The target is a DUF4288 domain-containing protein from Bacillales, and the sequence used here may be just one domain of it.

Target sequence: MDNIFSVKYLLHSIKSADTIEYGDNEEVFEEVIVLVRDESKESAAKRVISQYEELTYENAAGGMTTWHFVQVLDCFELVAEIQGDIDFKEVYSRYILVGTGTTPDEVIRDYSLDK

The site consists mostly of β-strands, with an exposed strand edge beside a hydrophobic patch and charged residues around the rim. A 94-residue minibinder meets it with a strand, two helices and nearby loops.

Starting binder sequence: MAYDGKYEIKIEDSNGNEVYVVPEEYDEDEVLARVYDEDDELLAELIIDKKTEEVVKFENYAKEDEEYSKLVERIANNESFIPVILALFDLYYN

In silico complex, binder last:
């Protein structure tokens, strides 16, 4: 029986340098939590990192937006006998709006459970 | 207080303190989450509204242990952690 981990990671919305974006006075991050079936916390976190595919799309201002992977914030073991396909099931996400000039390091500190 | 560990969230802080969060049904609309230490001592209880995902009641029993007290306070106040508790509860039920 594999273990189940809750992996929380942080994304940063990065816009092309040439565009004025909706919400220009704010930086946008997203925190996401997925469940991962794995043998260890370290392996689960590494798989989340390695499987992330960067998302890029045309934004409302006509420029491009890319969701850049910042890092894993938290990884917790869920001790449960759960059947079925739960690997990479997203169970939570939200946008984090912060003031322009807020660094990823500041968001990491504020949105990690213990860091 | 001993439980078989069939569904719980194991949390370790940066100081190496380990706690175990065990969700269970409180009523049809709410989840009760109990927080235990490694010795199965009850550290805290949270009542969580399933619809709003908000902690509607929080009892901290670990006030005499500063590190555990801070840890359970962080668990109760961390908006992103509550959905994990609810997700575990939902996975057990479904």
């Amino acid at each position: 029986m594999d273990n189940i981990f809750s992996v929380k990671y942080l994304l940063h919305s990065i816009k092309s340098a040439d565009t004025i974006e909706y919400g220009d006075n704010e930086e946008v991050f997203e925190e996401v939590i997925v469940l991962v079936r794995d043998e260890s916390k370290e392996s689960a976190a590494k798989r989340v990192i390695s499987q992330y595919e960067e998302l890029t799309y045309e934004n409302a201002a006509g420029g491009m937006t890319t969701w850049h992977f910042v890092q894993v914030l938290d990884c917790f073991e869920l001790v449960a006998e759960i059947q079925g396909d739960i690997d990479f099931k997203e169970v939570y996400s939200r946008y984090i709006l912060v003031g322009t000039g807020t660094t990823p390091d500041e968001v990491i500190r504020d949105y990690s459970l213990d860091k | 207080m001993a439980y078989d560990g069939k569904y719980e969230i194991k949390i370790e802080d940066s100081n190496g303190n380990e706690v175990y969060v065990v969700p269970e049904e409180y009523d049809e609309d709410e989840v009760l989450a109990r927080v235990y230490d490694e010795d199965d001592e009850l550290l805290a209880e949270l009542i969580i509204d399933k619809k709003t995902e908000e902690v509607v009641k929080f009892e901290n029993y670990a006030k005499e242990d500063e590190e555990y007290s801070k840890l359970v306070e962080r668990i109760a106040n961390n908006e992103s952690f509550i959905p994990v508790i609810l997700a575990l509860f939902d996975l057990y039920y479904n």

The binder's first strand pairs with the backbone of target E77 and V79. Its second helix lies across target I33, F76, L78 and Y92, while its first helix reaches target L113 and D114. All structures, and every gain, loss or tie described here, are computed rather than measured.

## Step 1: E8L/D13R

E8L/D13R is predicted to bind about as well as the start, which remains the running best. Leucine keeps the glutamate's backbone hydrogen bond and packing with target V79. Arginine removes a negative charge near target D114 but hardly reaches that residue.

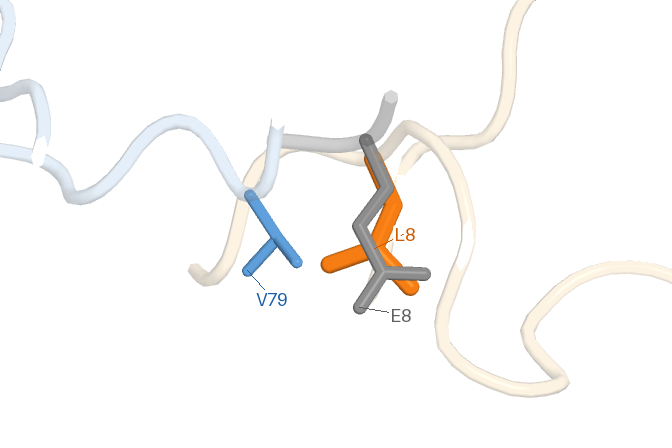
E8L beside target V79, with the old side chain gray, the new one orange and the target blue. In every panel, a dashed line is a polar contact in that particular model; the text follows the consensus of the predictions, so the two can differ.

## Step 2: E12W/R74V

E12W/R74V brings a large predicted loss. Binder E12 only grazed target K41, whereas binder R74 lay against target L113 and formed a salt bridge with D114. The variant cannot be placed reliably on the target, so its contacts are unknown and neither substitution can be singled out.

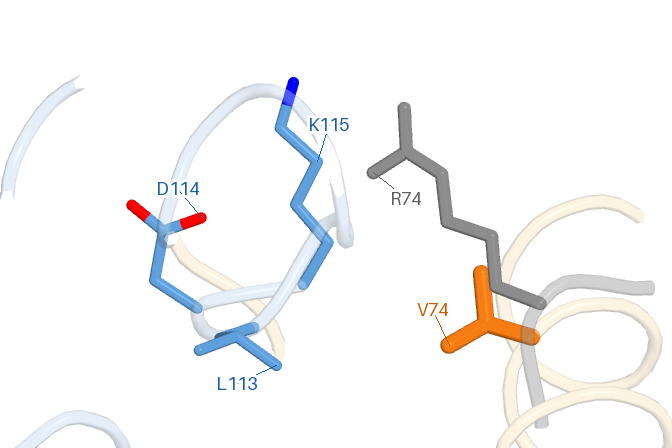
R74V with target L113, D114 and K115.

## Step 3: E8A/P83V

E8A/P83V is predicted to boost binding and becomes the running best. Alanine gives up packing on target V79 but keeps the backbone bond, and valine rests on target Y92 as proline did. The contacts do not explain the gain, though replacing proline may steady the second helix.

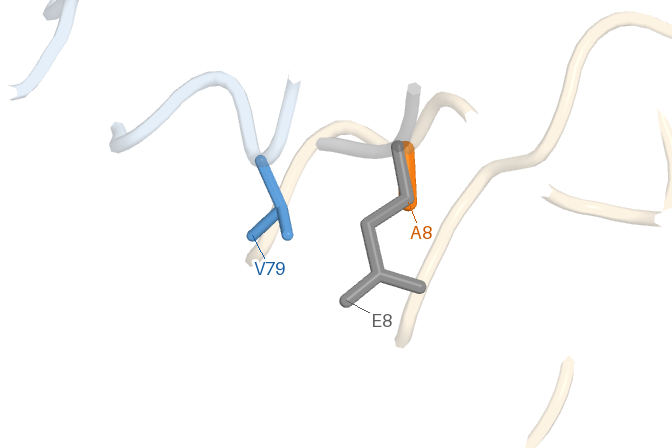
E8A next to target V79.

## Step 4: E79K/V83L

With E79K/V83L, predicted affinity decreases. Leucine still meets target Y92, but lysine forfeits the salt bridge to target R94, and binder S14 loses a hydrogen bond to target D114. The charge reversal is a plausible cause, although the bulkier leucine could also shift the helix.

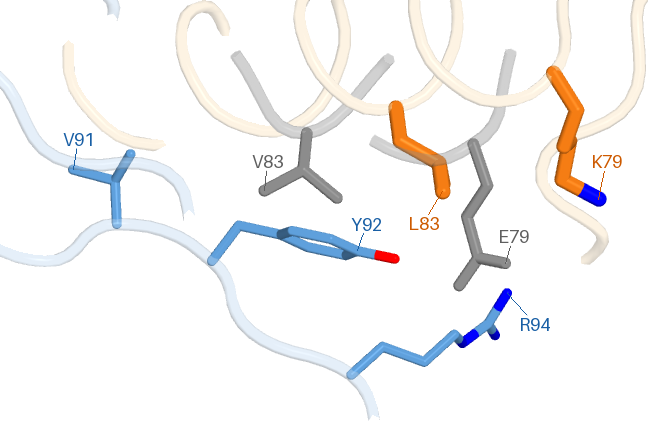
V83L and E79K with target V91, Y92 and R94.

## Step 5: Y20V/R74Q

Y20V/R74Q is predicted to be harmless but is not kept. Binder position 20, in the second strand, has no lasting target contact either way. Glutamine loses arginine's salt bridge and hydrogen bond yet still lies against target L113 and D114, suggesting that the charge is dispensable.

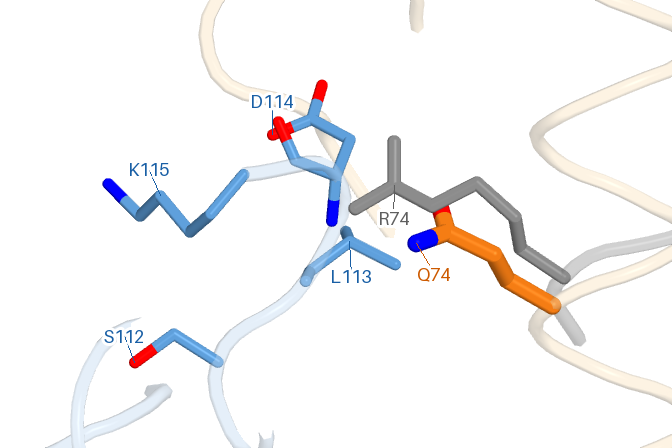
R74Q beside target S112, L113, D114 and K115.

## Step 6: A8Y/V84L

A8Y/V84L is predicted to bind better, and both substitutions carry forward. Tyrosine restores packing on target V79 while preserving the strand pairing. Leucine contacts target S6 and I33 as valine did, perhaps filling the space over the sheet more fully. Either could account for the gain.

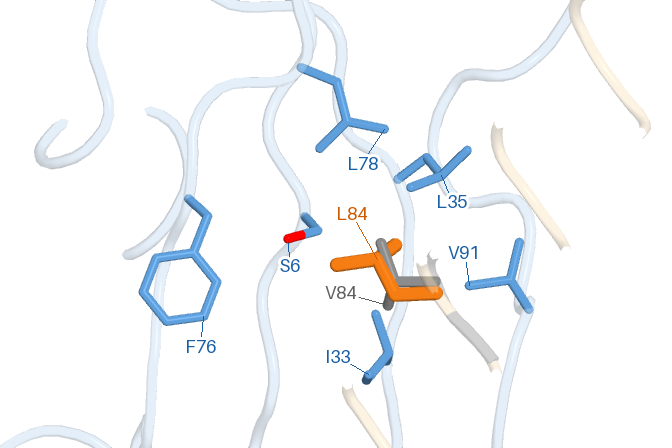
V84L among target S6, I33, L35, F76, L78 and V91.

## Step 7: Y7L

Y7L gives a predicted gain and joins the running best. This loop position touches target A80 before and after, but new packing appears elsewhere: binder I9 on target F76, binder L84 on target L78, and binder Y92 on target A80. The smaller side chain may let the surrounding interface settle closer.

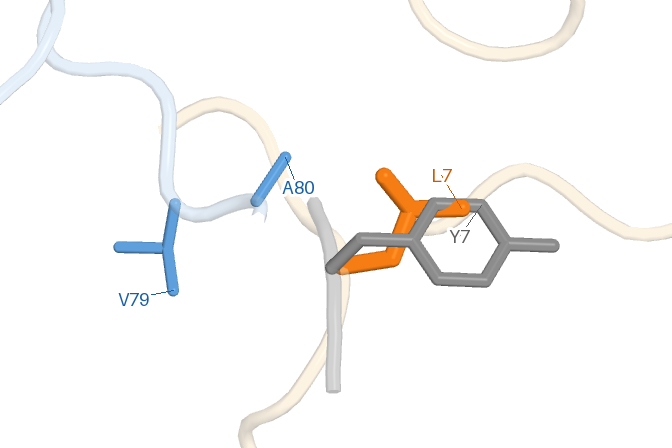
Y7L near target V79 and A80.

## Step 8: D13R/L88W

D13R/L88W leaves predicted affinity about level, so the running best stands. Arginine forms a salt bridge with target D114. In the second helix, tryptophan replaces a glancing contact with packing on target I4, L35, L78, V79, A80 and I82, plus a hydrogen bond to the V79 backbone. Binder L7, I11 and L91 each lose packing, which may offset these additions.

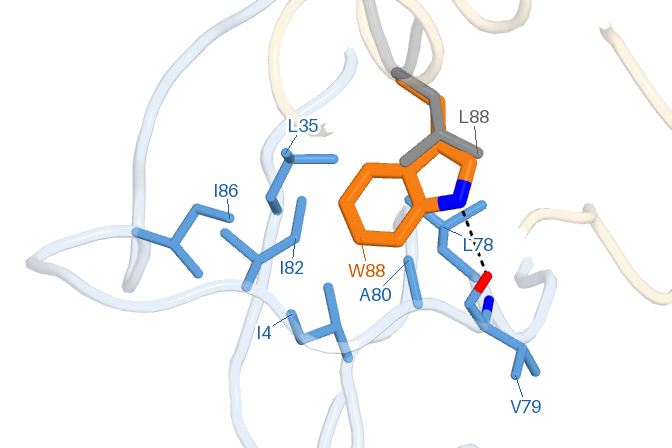
L88W among target I4, L35, L78, V79, A80 and I82.

## Step 9: L88I

L88I is predicted to be neutral and is set aside. Isoleucine settles on target L78 while binder L84 loses its contact with that residue, apparently exchanging one hydrophobic contact for another.

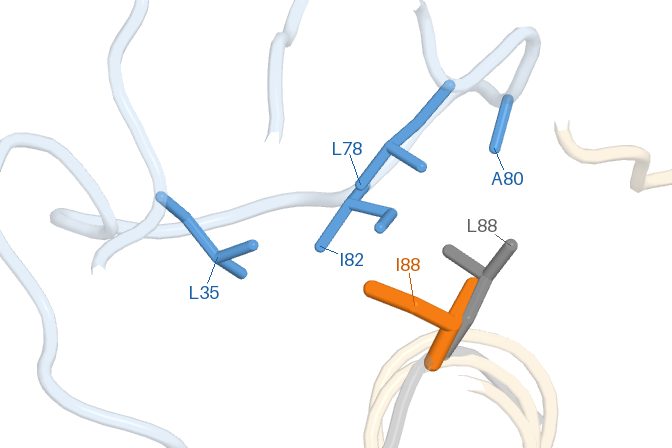
L88I with target L35, L78, A80 and I82.

## Step 10: I11V/V83A

Predicted binding changes little with I11V/V83A, and the pair is not adopted. Valine keeps target F76 but no longer reaches L113, and alanine still touches target Y92. Both positions seem to tolerate a smaller nonpolar side chain.

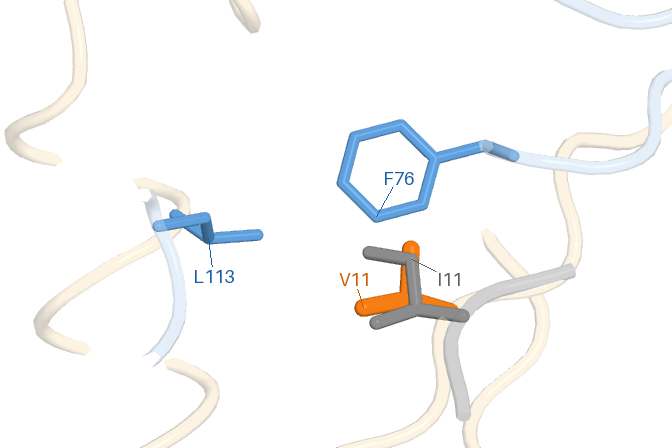
I11V with target F76 and L113.

## Step 11: K6W

K6W makes no appreciable predicted difference and is left behind. Lysine and tryptophan alike only brush target V79, A80 and E81, so the large ring appears to find little to bury against from this loop.

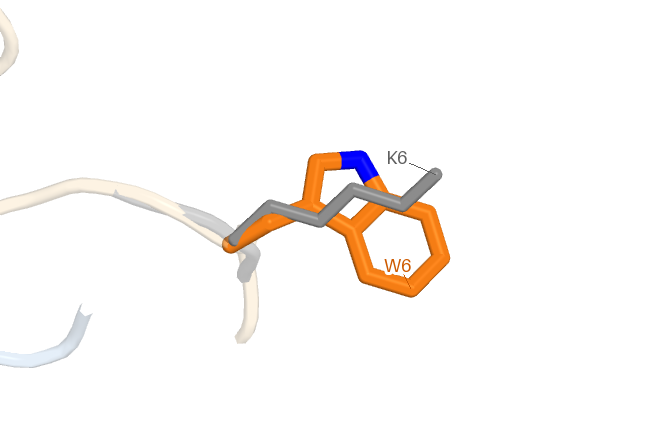
K6W, with no target residue close enough to draw.

## Step 12: S14N/S80T

S14N/S80T is predicted to diminish binding sharply. Binder S14, in a loop, hydrogen-bonded to target D114 through both backbone and side chain, while asparagine bonds to that residue's backbone and packs against it. In the second helix, threonine loses serine's hydrogen bond to target K8 and presses on K8, E31 and Y92. One or both positions may have little room for extra bulk.

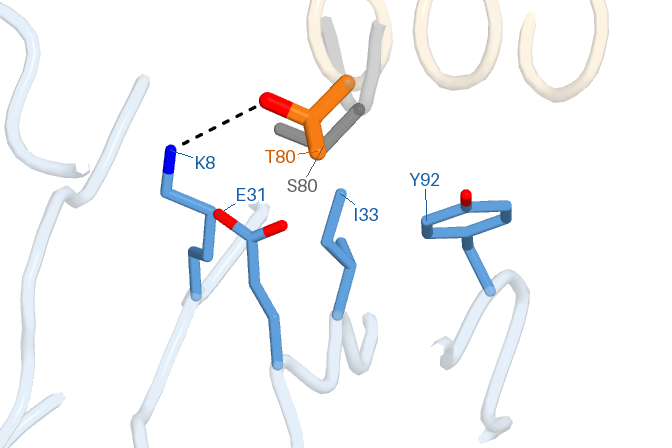
S80T among target K8, E31, I33 and Y92.

## Step 13: R74S

R74S is predicted to bind worse. Arginine hydrogen-bonded to the backbone of target L113, which serine scarcely reaches. Since glutamine was tolerated in step 5, reach probably matters more here than charge.

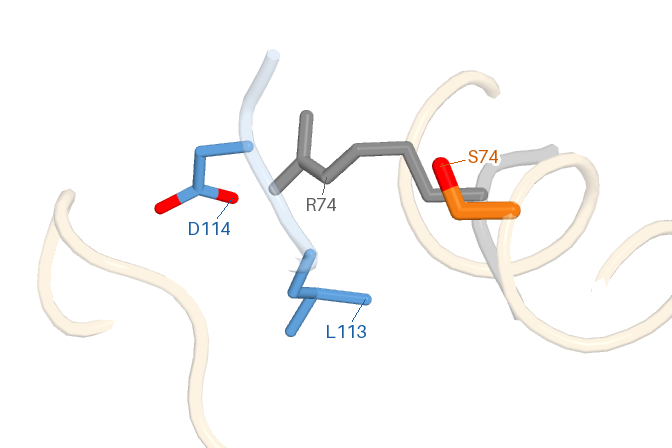
R74S beside target L113 and D114.

## Step 14: S80Q

S80Q alone produces a large predicted loss. Glutamine trades the hydrogen bond to target K8 for one to E31 and packs on target I33 and Y92. Binder I9, S14 and I75 also lose contacts, suggesting that the longer side chain pushes the binder out of position.

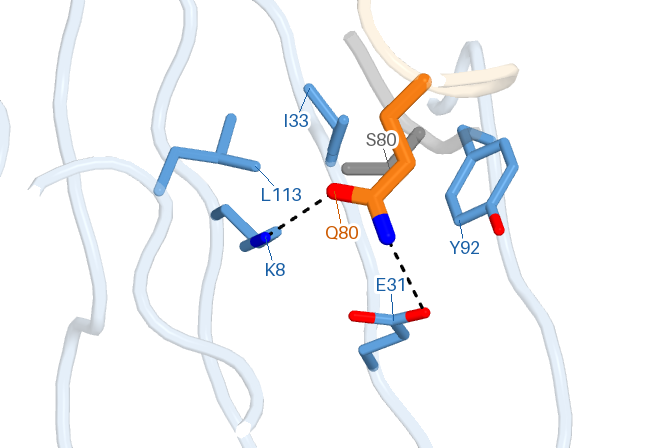
S80Q with target K8, E31, I33, Y92 and L113.

## Step 15: L7M/I9A

L7M/I9A is predicted to be harmful. Methionine keeps the contact with target A80, but alanine cannot match isoleucine's packing on target F76 and L78. The lost hydrophobic cover is the likelier cause, though the pair does not isolate it.

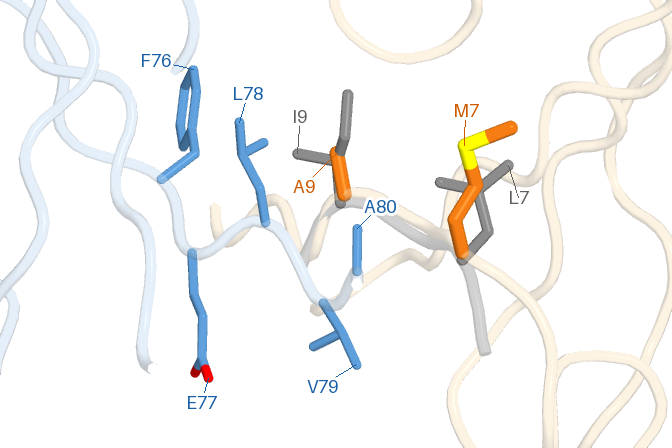
I9A and L7M along target F76, E77, L78, V79 and A80.

## Step 16: I9W/S80L

Predicted affinity decreases steeply with I9W/S80L. Tryptophan holds target L78 but loses F76. Leucine replaces the hydrogen bond to target K8 with nonpolar bulk against the charged K8 and E31. This fits a need for serine at binder position 80, although tryptophan may contribute.

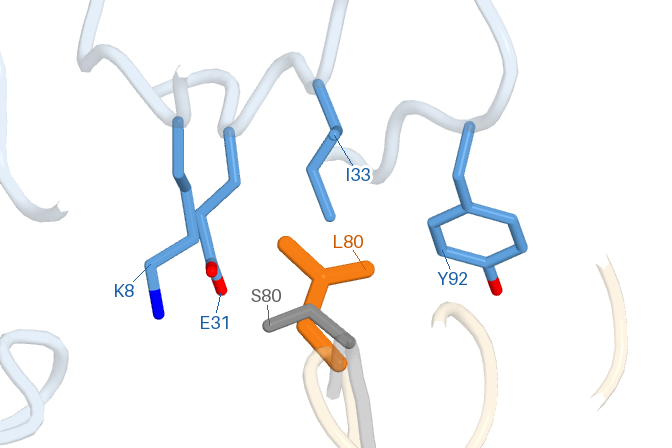
S80L among target K8, E31, I33 and Y92.

## Step 17: E79Y/L91M

E79Y/L91M is a predicted tie, leaving the running best unchanged. Tyrosine swaps the salt bridge with target R94 for packing on target Y92, and methionine adds target L35 to leucine's contacts with I82 and K89. The bridge looks replaceable, at least when new packing accompanies its loss.

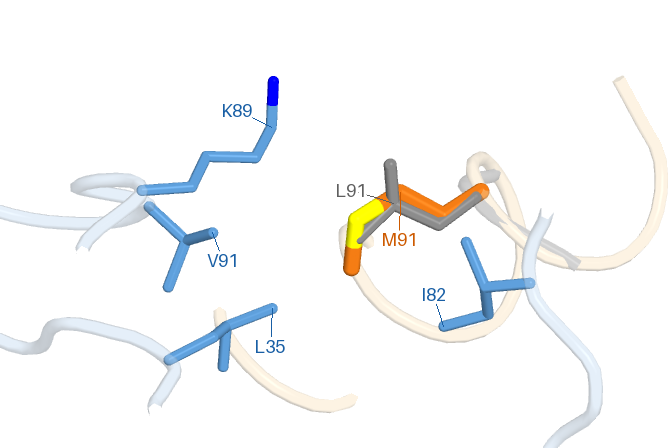
L91M with target L35, I82, K89 and V91.

## Step 18: I9H/D13N

I9H/D13N is predicted to diminish binding. Asparagine, like aspartate, only grazes target D114. Histidine retains target L78 but loses F76, as does binder F81. As in steps 15 and 16, replacing binder I9 seems to leave this hydrophobic patch less well covered.

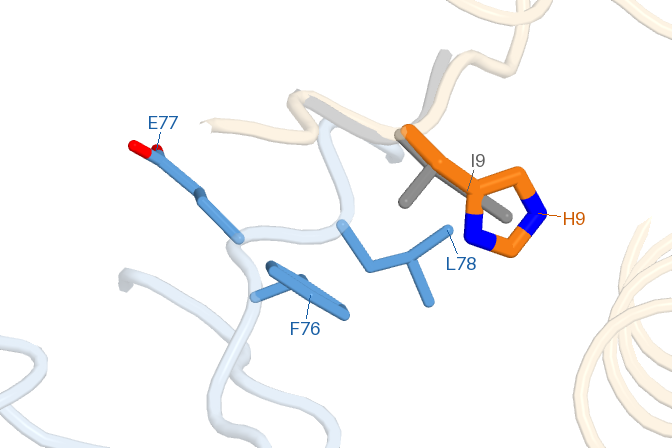
I9H beside target F76, E77 and L78.

## Step 19: K6E

K6E is predicted to leave binding much the same and is not retained. Glutamate skims target V79, A80 and E81 just as lysine did, so this position is probably too peripheral for its charge to matter.

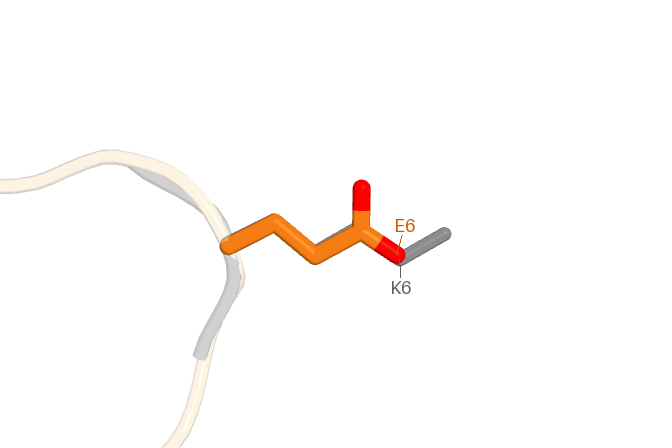
K6E, with no target residue near enough to be shown.

## What this target wants

The overall best is the design from step 7. It carries Y7L/E8Y/P83V/V84L relative to the start and is predicted to bind far better.

Final binder sequence: MAYDGKLYIKIEDSNGNEVYVVPEEYDEDEVLARVYDEDDELLAELIIDKKTEEVVKFENYAKEDEEYSKLVERIANNESFIVLILALFDLYYN

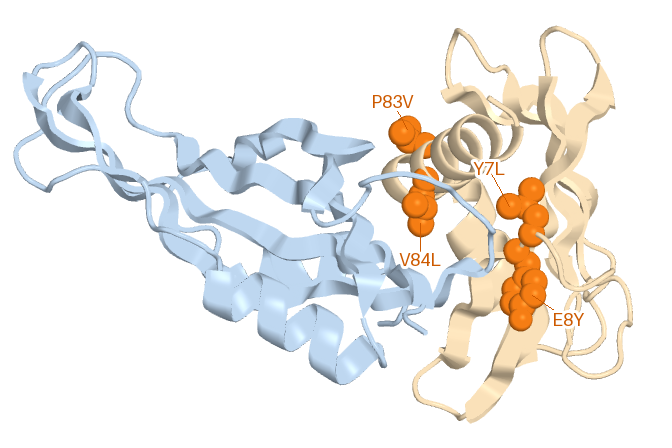
The final complex, with the target pale blue, the binder pale orange and side chains that differ from the start as orange spheres.

The predictions favor a binder strand paired with the backbone of target E77 and V79, with binder I9 covering target F76 and L78. Leucine is preferred to tyrosine at binder position 7, the only gain traced to a single substitution. Binder Y8 and L84 are favored as a pair, packing on target V79 and around target I33 respectively. A small nonpolar residue, valine or alanine, suits binder position 83 against target Y92.

At the polar rim, the predictions most strongly favor binder S80, small and hydrogen-bonded to target K8. Every variant with a larger residue there is predicted to bind far worse. They also favor a long polar side chain at binder position 74 and, less certainly, keeping binder S14 beside target D114.

The changes to avoid in the binder are enlarging S80, cutting R74 down to a short residue and, on the evidence of paired substitutions, replacing I9 or putting lysine at position 79. Changing binder position 6 or adding bulk at 88 offers no predicted benefit, even when the larger residue touches more of the target.